Computed effects of interface mutations in a 94-residue minibinder against a PqqD family protein

The target was a PqqD family protein from Sphingobacteriaceae, possibly one domain of a longer chain: MLNITSKIIRNSDKFLSSSLGNEIVMMNTTNGTYIGLNEVSSNIWNYLENERTVGEIIDLLLNDYDVSRENCEPQTVECLEKMEKQGIIVVL
The starting minibinder, which served as the first reference, was: SLFVEELNFEEAVDMLKRIIKKVKNKEDMKLLIKELKKMVKKFKKVDDKRIKREIYELAMLIINALREKGGLSEEEEKMVEEYEEELNKFMKEQ

Predicted complex (target, then binder):
Amino acid sequence: MLNITSKIIRNSDKFLSSSLGNEIVMMNTTNGTYIGLNEVSSNIWNYLENERTVGEIIDLLLNDYDVSRENCEPQTVECLEKMEKQGIIVVL
Amino acid sequence: SLFVEELNFEEAVDMLKRIIKKVKNKEDMKLLIKELKKMVKKFKKVDDKRIKREIYELAMLIINALREKGGLSEEEEKMVEEYEEELNKFMKEQ
């Protein structure tokens, strides 16, 4: 279970990804599966060009979007857990 | 709520096409060429023939889009030609 202090990095070695637009398509080049990220997930992915804590990701989203922390935090955690399950990020 | 989805190849192609349609200026074209470079580099390293073929198809989608959009410099056109040659040469050697 992720918490505010969990550290997140990209699992870059296994994936090809586009860096254009509001959506990202990714290919796991080890097993040949594909993952699509929509606008918000793509922004989270872009924030992870550098290592970030969950709290930092939430802070970045709150700065870029007009949303409350109460609504942002649980959705961000859910998104990151799905990314981890798909193997595109690593929790340190 | 659900912002992360597993896709099949056809869905991934459709999504890449949408991303490509958003390319509007020379800076976007340069980024698309950067994406192509990453695909060619990975293509050379992958051994699985299905994965290799799928990367080839995605790379060719980008190449065809770059040519269709036009406006590439002579240098950029040469780079795209070289990437296409590398892809085709490698596939022929398979």
């Amino acid at each position: 279970m992720l918490n505010i202090t969990s550290k997140i990095i990209r699992n870059s070695d296994k994936f090809l990804s586009s860096s254009l637009g509001n959506e990202i398509v990714m290919m796991n080049t080890t097993n040949g599966t594909y993952i699509g990220l929509n606008e918000v997930s793509s922004n989270i992915w872009n924030y992870l060009e550098n290592e970030r804590t969950v709290g930092e990701i939430i802070d970045l989203l709150l700065n870029d979007y007009d949303v409350s922390r109460e609504n942002c935090e649980p959705q961000t955690v859910e998104c990151l857990e799905k990314m981890e399950k798909q193997g595109i990020i690593v929790v340190l | 709520s659900l912002f992360v989805e597993e896709l099949n190849f056809e869905e991934a192609v459709d999504m890449l096409k949408r991303i490509i349609k958003k390319v509007k200026n020379k800076e976007d074209m340069k980024l698309l060429i950067k994406e192509l470079k990453k695909m060619v580099k990975k293509f050379k390293k992958v051994d699985d023939k299905r994965i290799k073929r799928e990367i080839y198809e995605l790379a060719m989608l980008i190449i065809n889009a770059l040519r269709e959009k036009g406006g590439l410099s002579e240098e950029e056109e040469k780079m795209v030609e070289e990437y296409e040659e590398e892809l085709n040469k490698f596939m022929k050697e398979q």
All structures and outcomes below were computed with a structure prediction model, not measured, and may not reflect real binding.

Trial 1 combined the mutations K42L and L58A. With both in place, the target was predicted to be engaged far worse than by the reference, which was therefore kept. K42, on helix 2 of the binder, had hydrogen-bonded through its side chain to the backbone of target D13 and packed against L16 and T29. L58, on helix 3, had packed on target Y34. In the double mutant the model no longer placed either residue reliably against the target. Leucine cannot replace lysine's polar contact, and alanine offers Y34 much less surface; either loss, or both, may have contributed.

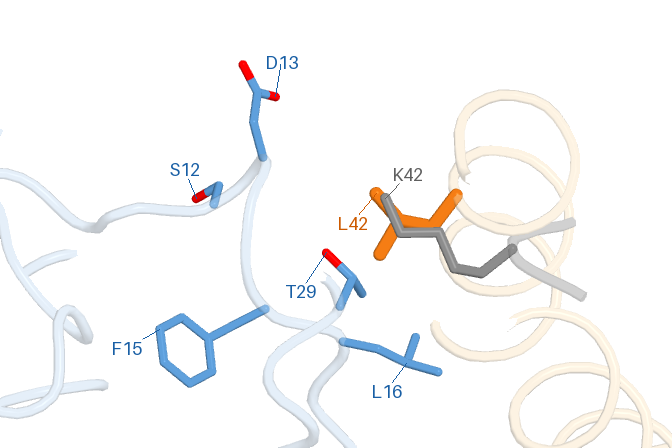
K42L is shown with the old side chain in gray, the new one in orange and target residues including D13, L16 and T29 in blue. These views use one predicted model apiece and draw its polar contacts as dashes; only those that persist from model to model count as bonds in the text.

Trial 2 paired R18K on helix 1 with E54P on helix 3. Regarding the target, the variant was predicted to be a worse binder than the reference, and neither mutation was kept. K18 preserved the salt bridge that R18 had made with target E23, as expected when one positive charge replaces another. E54 had hydrogen-bonded to Y34 and packed on it; P54 lost both contacts and touched M27 instead. The hydrogen bond from binder R50 to the backbone of N31 also disappeared. Proline has no side-chain polar group to offer Y34 and fits poorly within a helix, which probably mattered, although the trial did not separate the two mutations.

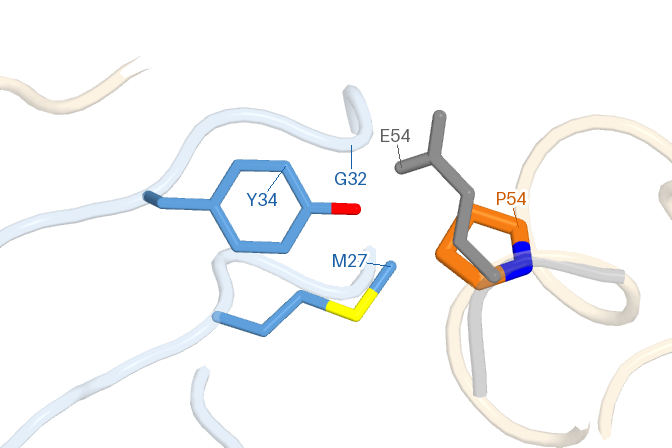
E54P is shown near target residues M27, G32 and Y34.

Trial 3 tested F3P alone, in the loop near the binder's N-terminus. The interaction made by the variant was predicted to keep about the strength of the reference, and the mutation was not carried forward. F3 had packed on target N38, while its backbone hydrogen-bonded to the backbone of N38 and to S41. P3 retained both backbone hydrogen bonds and packed on C79 and K82. With those bonds intact and some nonpolar contact remaining, the loss of the aromatic ring was apparently tolerated.

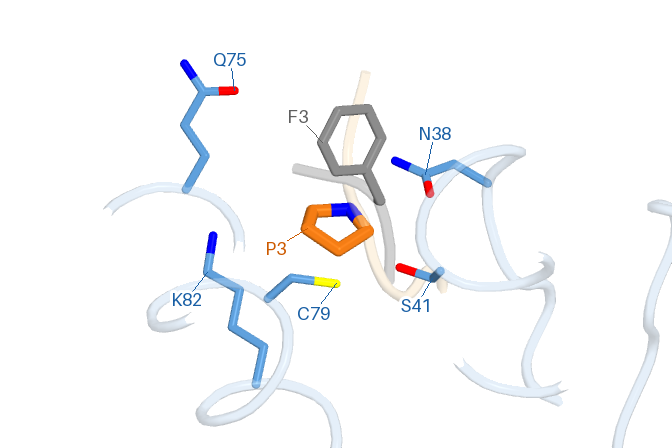
F3P is shown with target residues N38, S41, Q75, C79 and K82.

Trial 4 tested E35S alone, on helix 2. In the binder, this mutation was predicted to produce tighter binding than the reference, and E35S was carried forward into a new reference. E35 had packed on target S18 and hydrogen-bonded to both the backbone and the side chain of S19. S35 kept the two hydrogen bonds but lost the packing on S18. A likely reason is that a small, neutral hydroxyl suits this serine-rich strand at least as well as a longer, charged side chain.

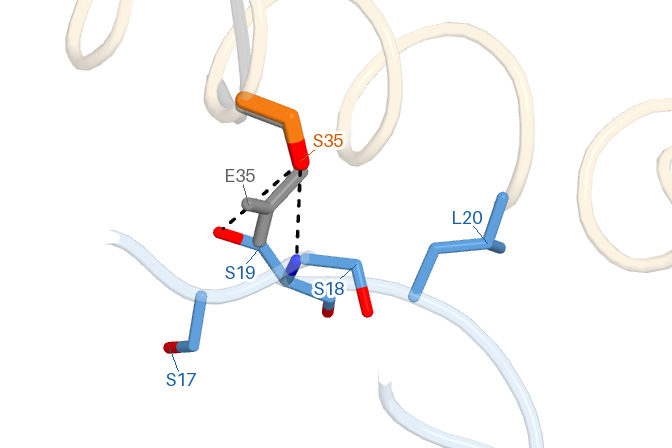
E35S is shown beside target residues S17, S18, S19 and L20.

Trial 5 combined K22F on helix 1 with I51V on helix 3. My guess from the prediction is that the pair greatly weakens binding, and the reference was unchanged. K22 had formed a salt bridge with target E23 and a hydrogen bond with N22; F22 retained only a slight contact with L20. I51 had packed on M27, N31 and G32, whereas the shorter V51 reached only M27. The hydrogen bonds of S35 with S19 were lost as well. Removing a positive charge beside E23 and trimming a nonpolar side chain are both plausible causes, but their shares cannot be assigned.

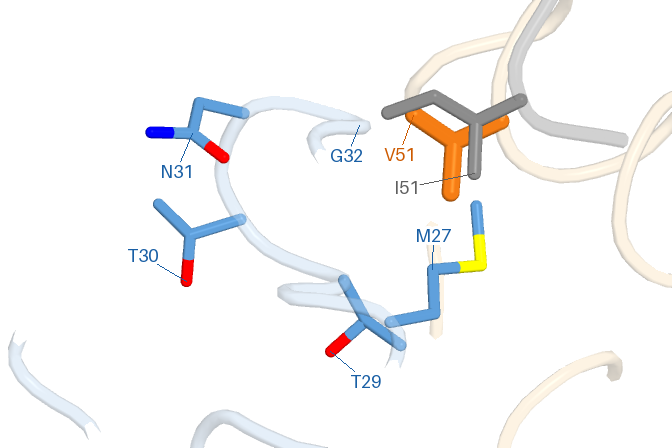
I51V is shown with target residues M27, T29, T30, N31 and G32.

Trial 6 combined S1V, at the N-terminus, with S35L on helix 2. With these mutations, binding was predicted to come out weaker than for the reference, and both were dropped. S1 had made no steady contact with the target, while V1 gained a backbone hydrogen bond to N38 and packed on V40. S35 lost both hydrogen bonds to S19 when it became leucine, which packed on S18 instead. The salt bridge between binder K22 and target E23 also vanished. Leucine cannot hydrogen-bond through its side chain, so it seems a poor match for these polar serines, though S1V was present too.

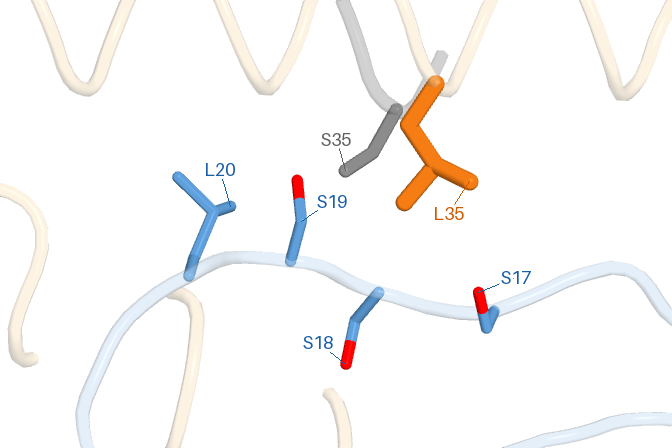
S35L is shown against target residues S17, S18, S19 and L20.

Trial 7 combined N8T, in the loop before helix 1, with M15V on that helix. With the pair in place, the target was predicted to be engaged better than by the reference, and both mutations were carried forward. Residue 8 made only a slight contact with Y34 before and after. M15 had packed on E23, V25 and G36; V15 kept only V25. Elsewhere, binder V4 gained packing on I88 and R18 gained packing on E23. The compact nonpolar valine suits V25, but the contacts at these two positions do not clearly explain the gain, which belongs to the pair.

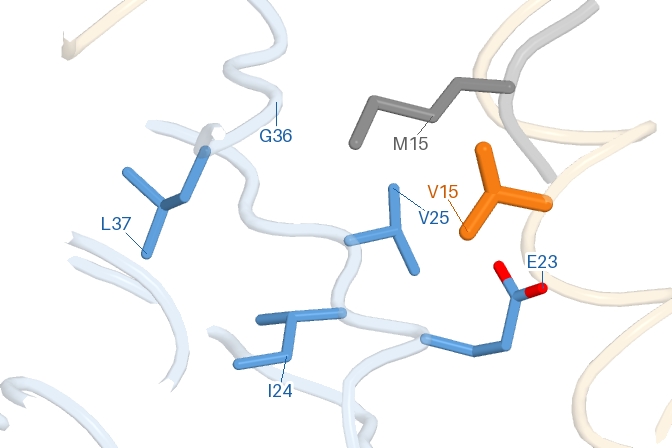
M15V is shown near target residues E23, I24, V25, G36 and L37.

Trial 8 tested E6L alone, on the binder's first strand. Regarding the target, the variant was predicted to be about as good a binder as the reference, which stayed in place. E6 had lightly touched T33 and Y34, and L6 lightly touched Y34 and I35. Exchanging a charged side chain for a nonpolar one probably mattered little because neither made substantial contact.

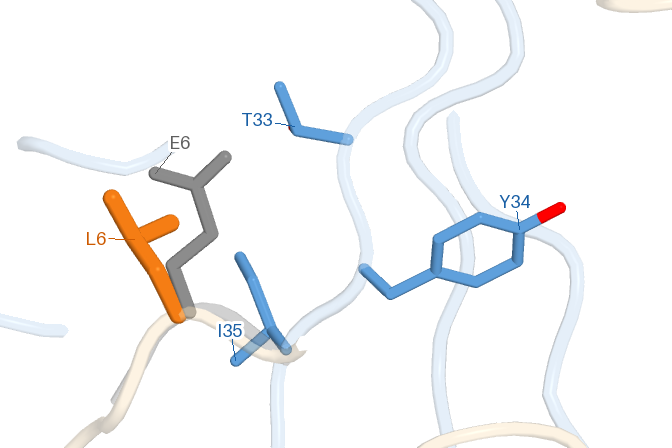
E6L is shown near target residues T33, Y34 and I35.

Trial 9 combined F3E in the N-terminal loop with K42E on helix 2. The interaction made by the variant was predicted to lose strength against the reference, so neither mutation was kept. In this reference, F3 packed on target E78, C79 and K82 and made backbone hydrogen bonds to N38 and S41. E3 kept the backbone bonds but packed only on N38. E42 lost the hydrogen bond to the backbone of D13, gained one to T29 and still packed on L16 and T29. Replacing the aromatic ring with a charged group may have cost nonpolar contact, but the two effects were not separated.

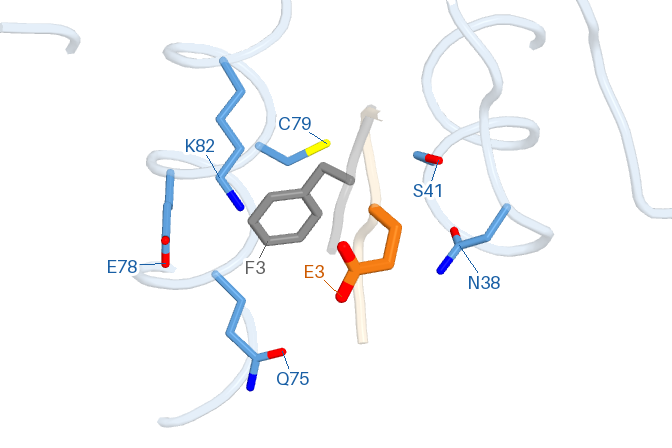
F3E is shown with target residues N38, S41, Q75, E78, C79 and K82.

Trial 10 tested K22H alone, on helix 1. In the binder, it was predicted to produce binding about equivalent to that of the reference, and it was not adopted. K22 had packed on target E23, while H22 only lightly touched L20. The lysine's contact therefore appears dispensable in this background.

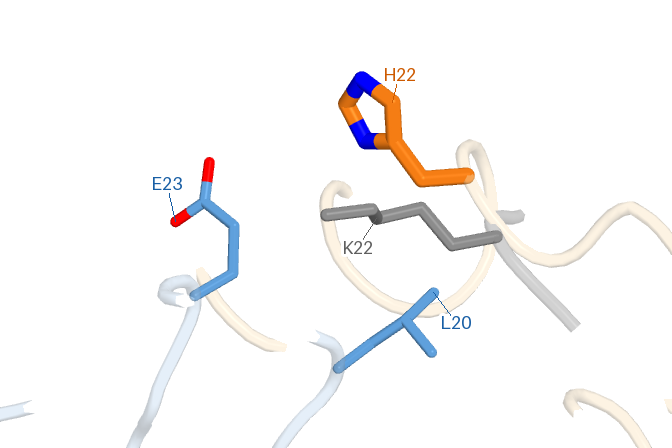
K22H is shown with target residues L20 and E23.

Trial 11 combined V23A, in the loop after helix 1, with K42E on helix 2. My guess from the prediction is that the pair leaves binding about unchanged, and the reference stood. V23 and A23 both made only slight contact with L20. E42 again exchanged the hydrogen bond to the backbone of D13 for one to T29, and here it lost its packing on L16. The replacement hydrogen bond may have offset part of that loss.

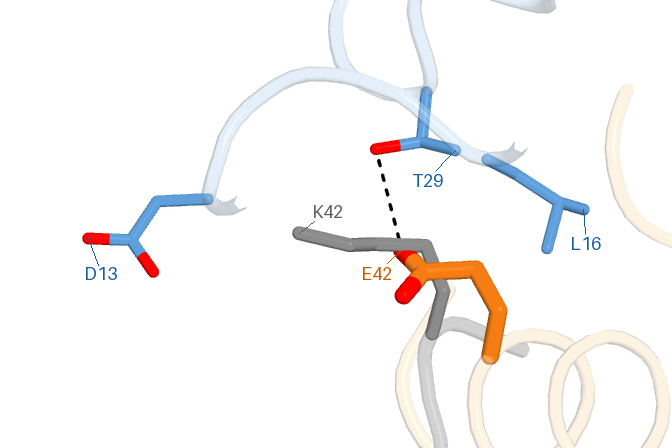
K42E is shown with target residues D13, L16 and T29.

Trial 12 tested D28Y alone, at helix 2. With this mutation, binding was predicted to come out weaker than for the reference, which was retained. Both D28 and Y28 packed on target L20. The salt bridge between binder K34 and target E49 was lost, but it was also lost in trial 11 without a clear penalty. The contacts do not explain this result.

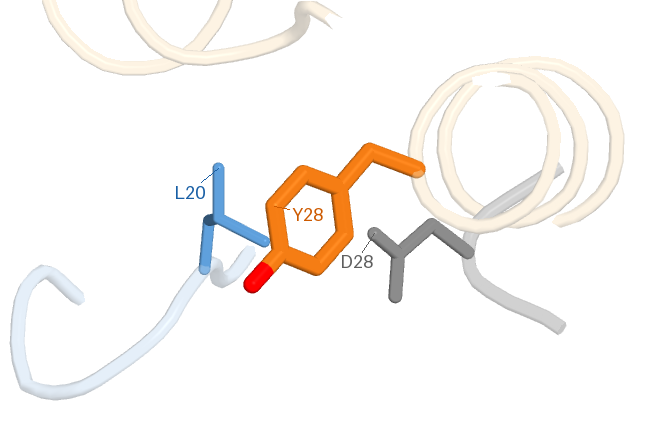
D28Y is shown beside target residue L20.

Trial 13 combined F3L in the N-terminal loop with I19L on helix 1. With both in place, the target was predicted to be engaged worse than by the reference, and neither was carried forward. L3 kept the backbone hydrogen bonds to N38 and S41 but packed on N38 and C79, losing E78 and K82. I19 had packed on S18, S19 and E23; L19 packed on S18, L20 and E23. Leucine is nonpolar but lacks phenylalanine's broad ring, which may account for the reduced contact at position 3. The pairing leaves the cause open.

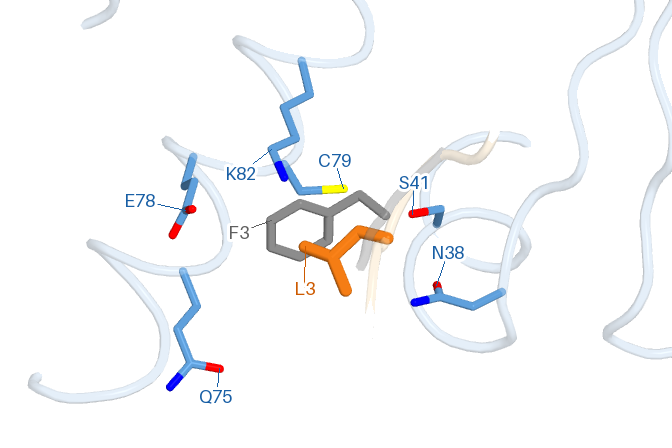
F3L is shown with target residues N38, S41, Q75, E78, C79 and K82.

Trial 14 tested R18T alone, on helix 1. Regarding the target, the variant was predicted to be about as good a binder as the reference, which did not change. R18 had packed on E23 and formed a salt bridge with it; T18 kept the packing but, being uncharged, could not keep the salt bridge. That charge pair seems to contribute little here.

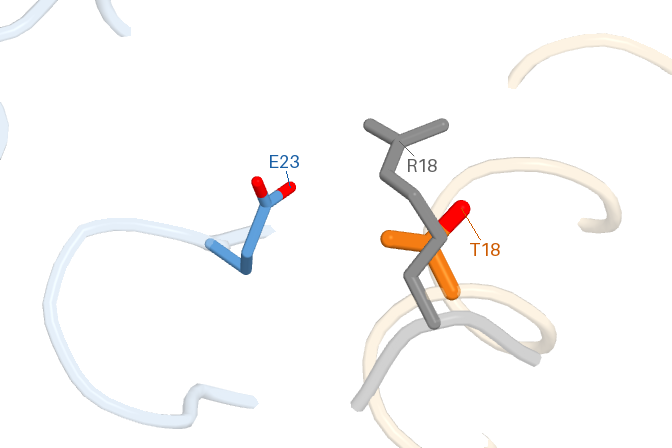
R18T is shown beside target residue E23.

Trial 15 tested F3S alone. The interaction made by the variant was predicted to lose strength against the reference, and F3 was retained. S3 kept the backbone hydrogen bonds to N38 and S41, but its packing shifted from E78, C79 and K82 to N38. Because the backbone bonds survived, the likely cost was the loss of a large nonpolar side chain.

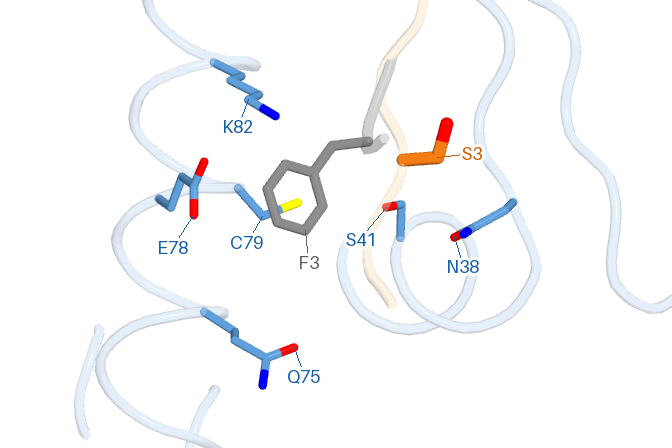
F3S is shown with target residues N38, S41, Q75, E78, C79 and K82.

Trial 16 combined L16V and I19L, both on helix 1. In the binder, the pair was predicted to produce looser binding than the reference, and it was rejected. L16 had lightly touched S18, and V16 lightly touched V25. L19 gave up the packing of I19 on S18 and S19, kept E23 and gained L20. Binder R18 and K22 both lost their packing on E23. The changed side-chain shapes may have disturbed this helix face, but neither mutation can be singled out.

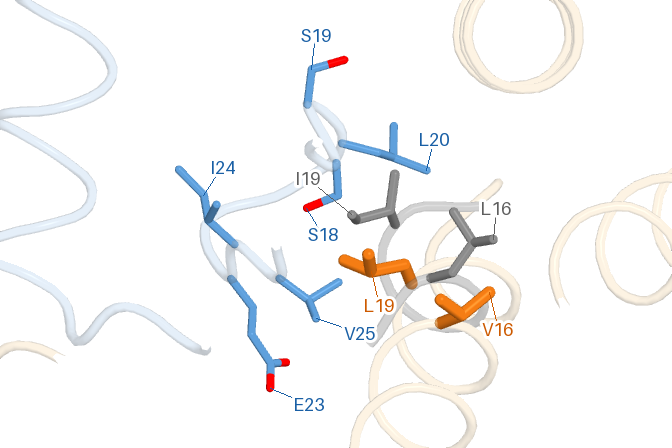
I19L and L16V are shown with target residues S18, S19, L20, E23, I24 and V25.

Trial 17 combined I19V on helix 1 with L31A on helix 2. My guess from the prediction is that the pair weakens binding, and the reference was kept. V19 packed on L20 and E23 but lost S18 and S19. L31 had lightly touched S19 and L20, while A31 packed on L20. Both replacements are smaller, so reduced nonpolar surface is a reasonable but unproven explanation.

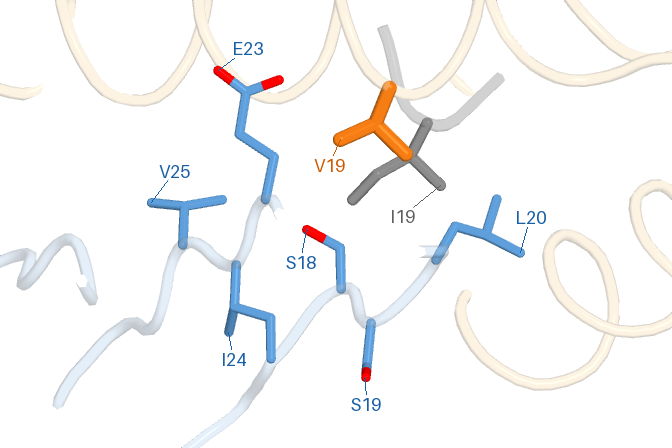
I19V is shown with target residues S18, S19, L20, E23, I24 and V25.

Trial 18 tested E54D alone, on helix 3. With this mutation, binding was predicted to come out about equal to the reference, and it was not adopted. Like E54, D54 hydrogen-bonded to target Y34 and packed on it. The shorter side chain kept the same negative charge and the same contacts, consistent with the small effect.

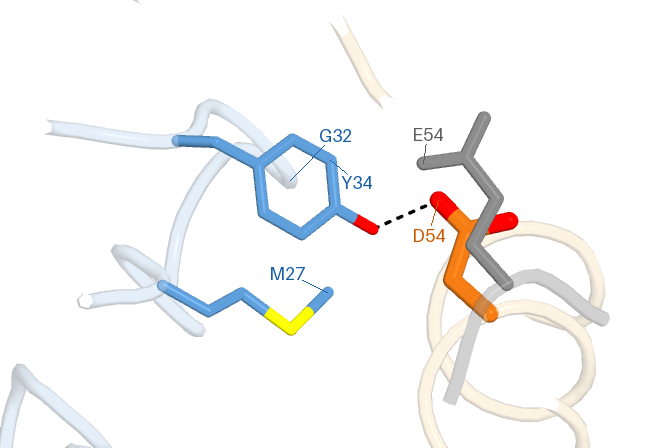
E54D is shown with target residues M27, G32 and Y34.

The overall best design was therefore the reference set in trial 7, carrying E35S, N8T and M15V, and it was predicted to bind far better than the starting design: SLFVEELTFEEAVDVLKRIIKKVKNKEDMKLLIKSLKKMVKKFKKVDDKRIKREIYELAMLIINALREKGGLSEEEEKMVEEYEEELNKFMKEQ

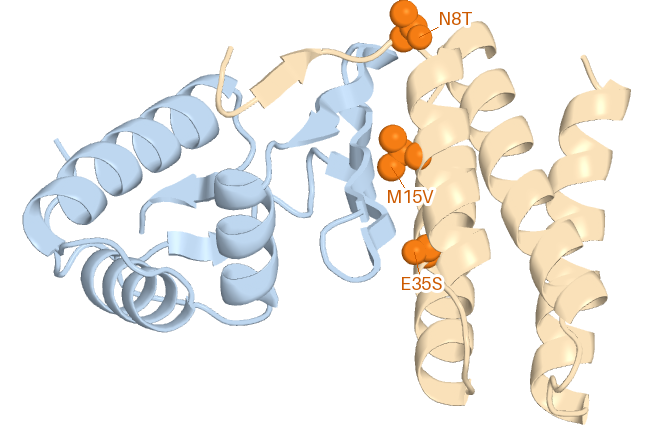
The whole final complex is shown with the target in pale blue, the binder in pale orange and the side chains that differ from the start as orange spheres.

Taken together, the predictions favor a binder that lines the target's strands with nonpolar side chains and places polar groups only where they find partners. At position 3, backbone hydrogen bonds to N38 and S41 persisted in every variant, so the side chain likely made the difference: phenylalanine is favored, serine was worse alone, and proline was tolerated in the starting background. Glutamate and leucine there were tested only alongside other mutations. At position 35, next to S18 and S19, a small hydroxyl side chain is favored over glutamate, and leucine is best avoided, with the caution that it was tested with S1V. Valine at position 15, against V25, belongs to a favorable pair. Isoleucine at position 19 is the safer choice, since all three combinations that replaced it were worse, though none isolated it. An acidic side chain at position 54 suits Y34, whereas proline is a doubtful choice. The charges facing E23 look less critical: R18T and K22H were each tolerated alone. K42 can apparently give way to glutamate in some settings, while leucine there is unproven and appeared in a much weaker pair. Tyrosine at position 28 should be avoided, even though the contacts do not show why.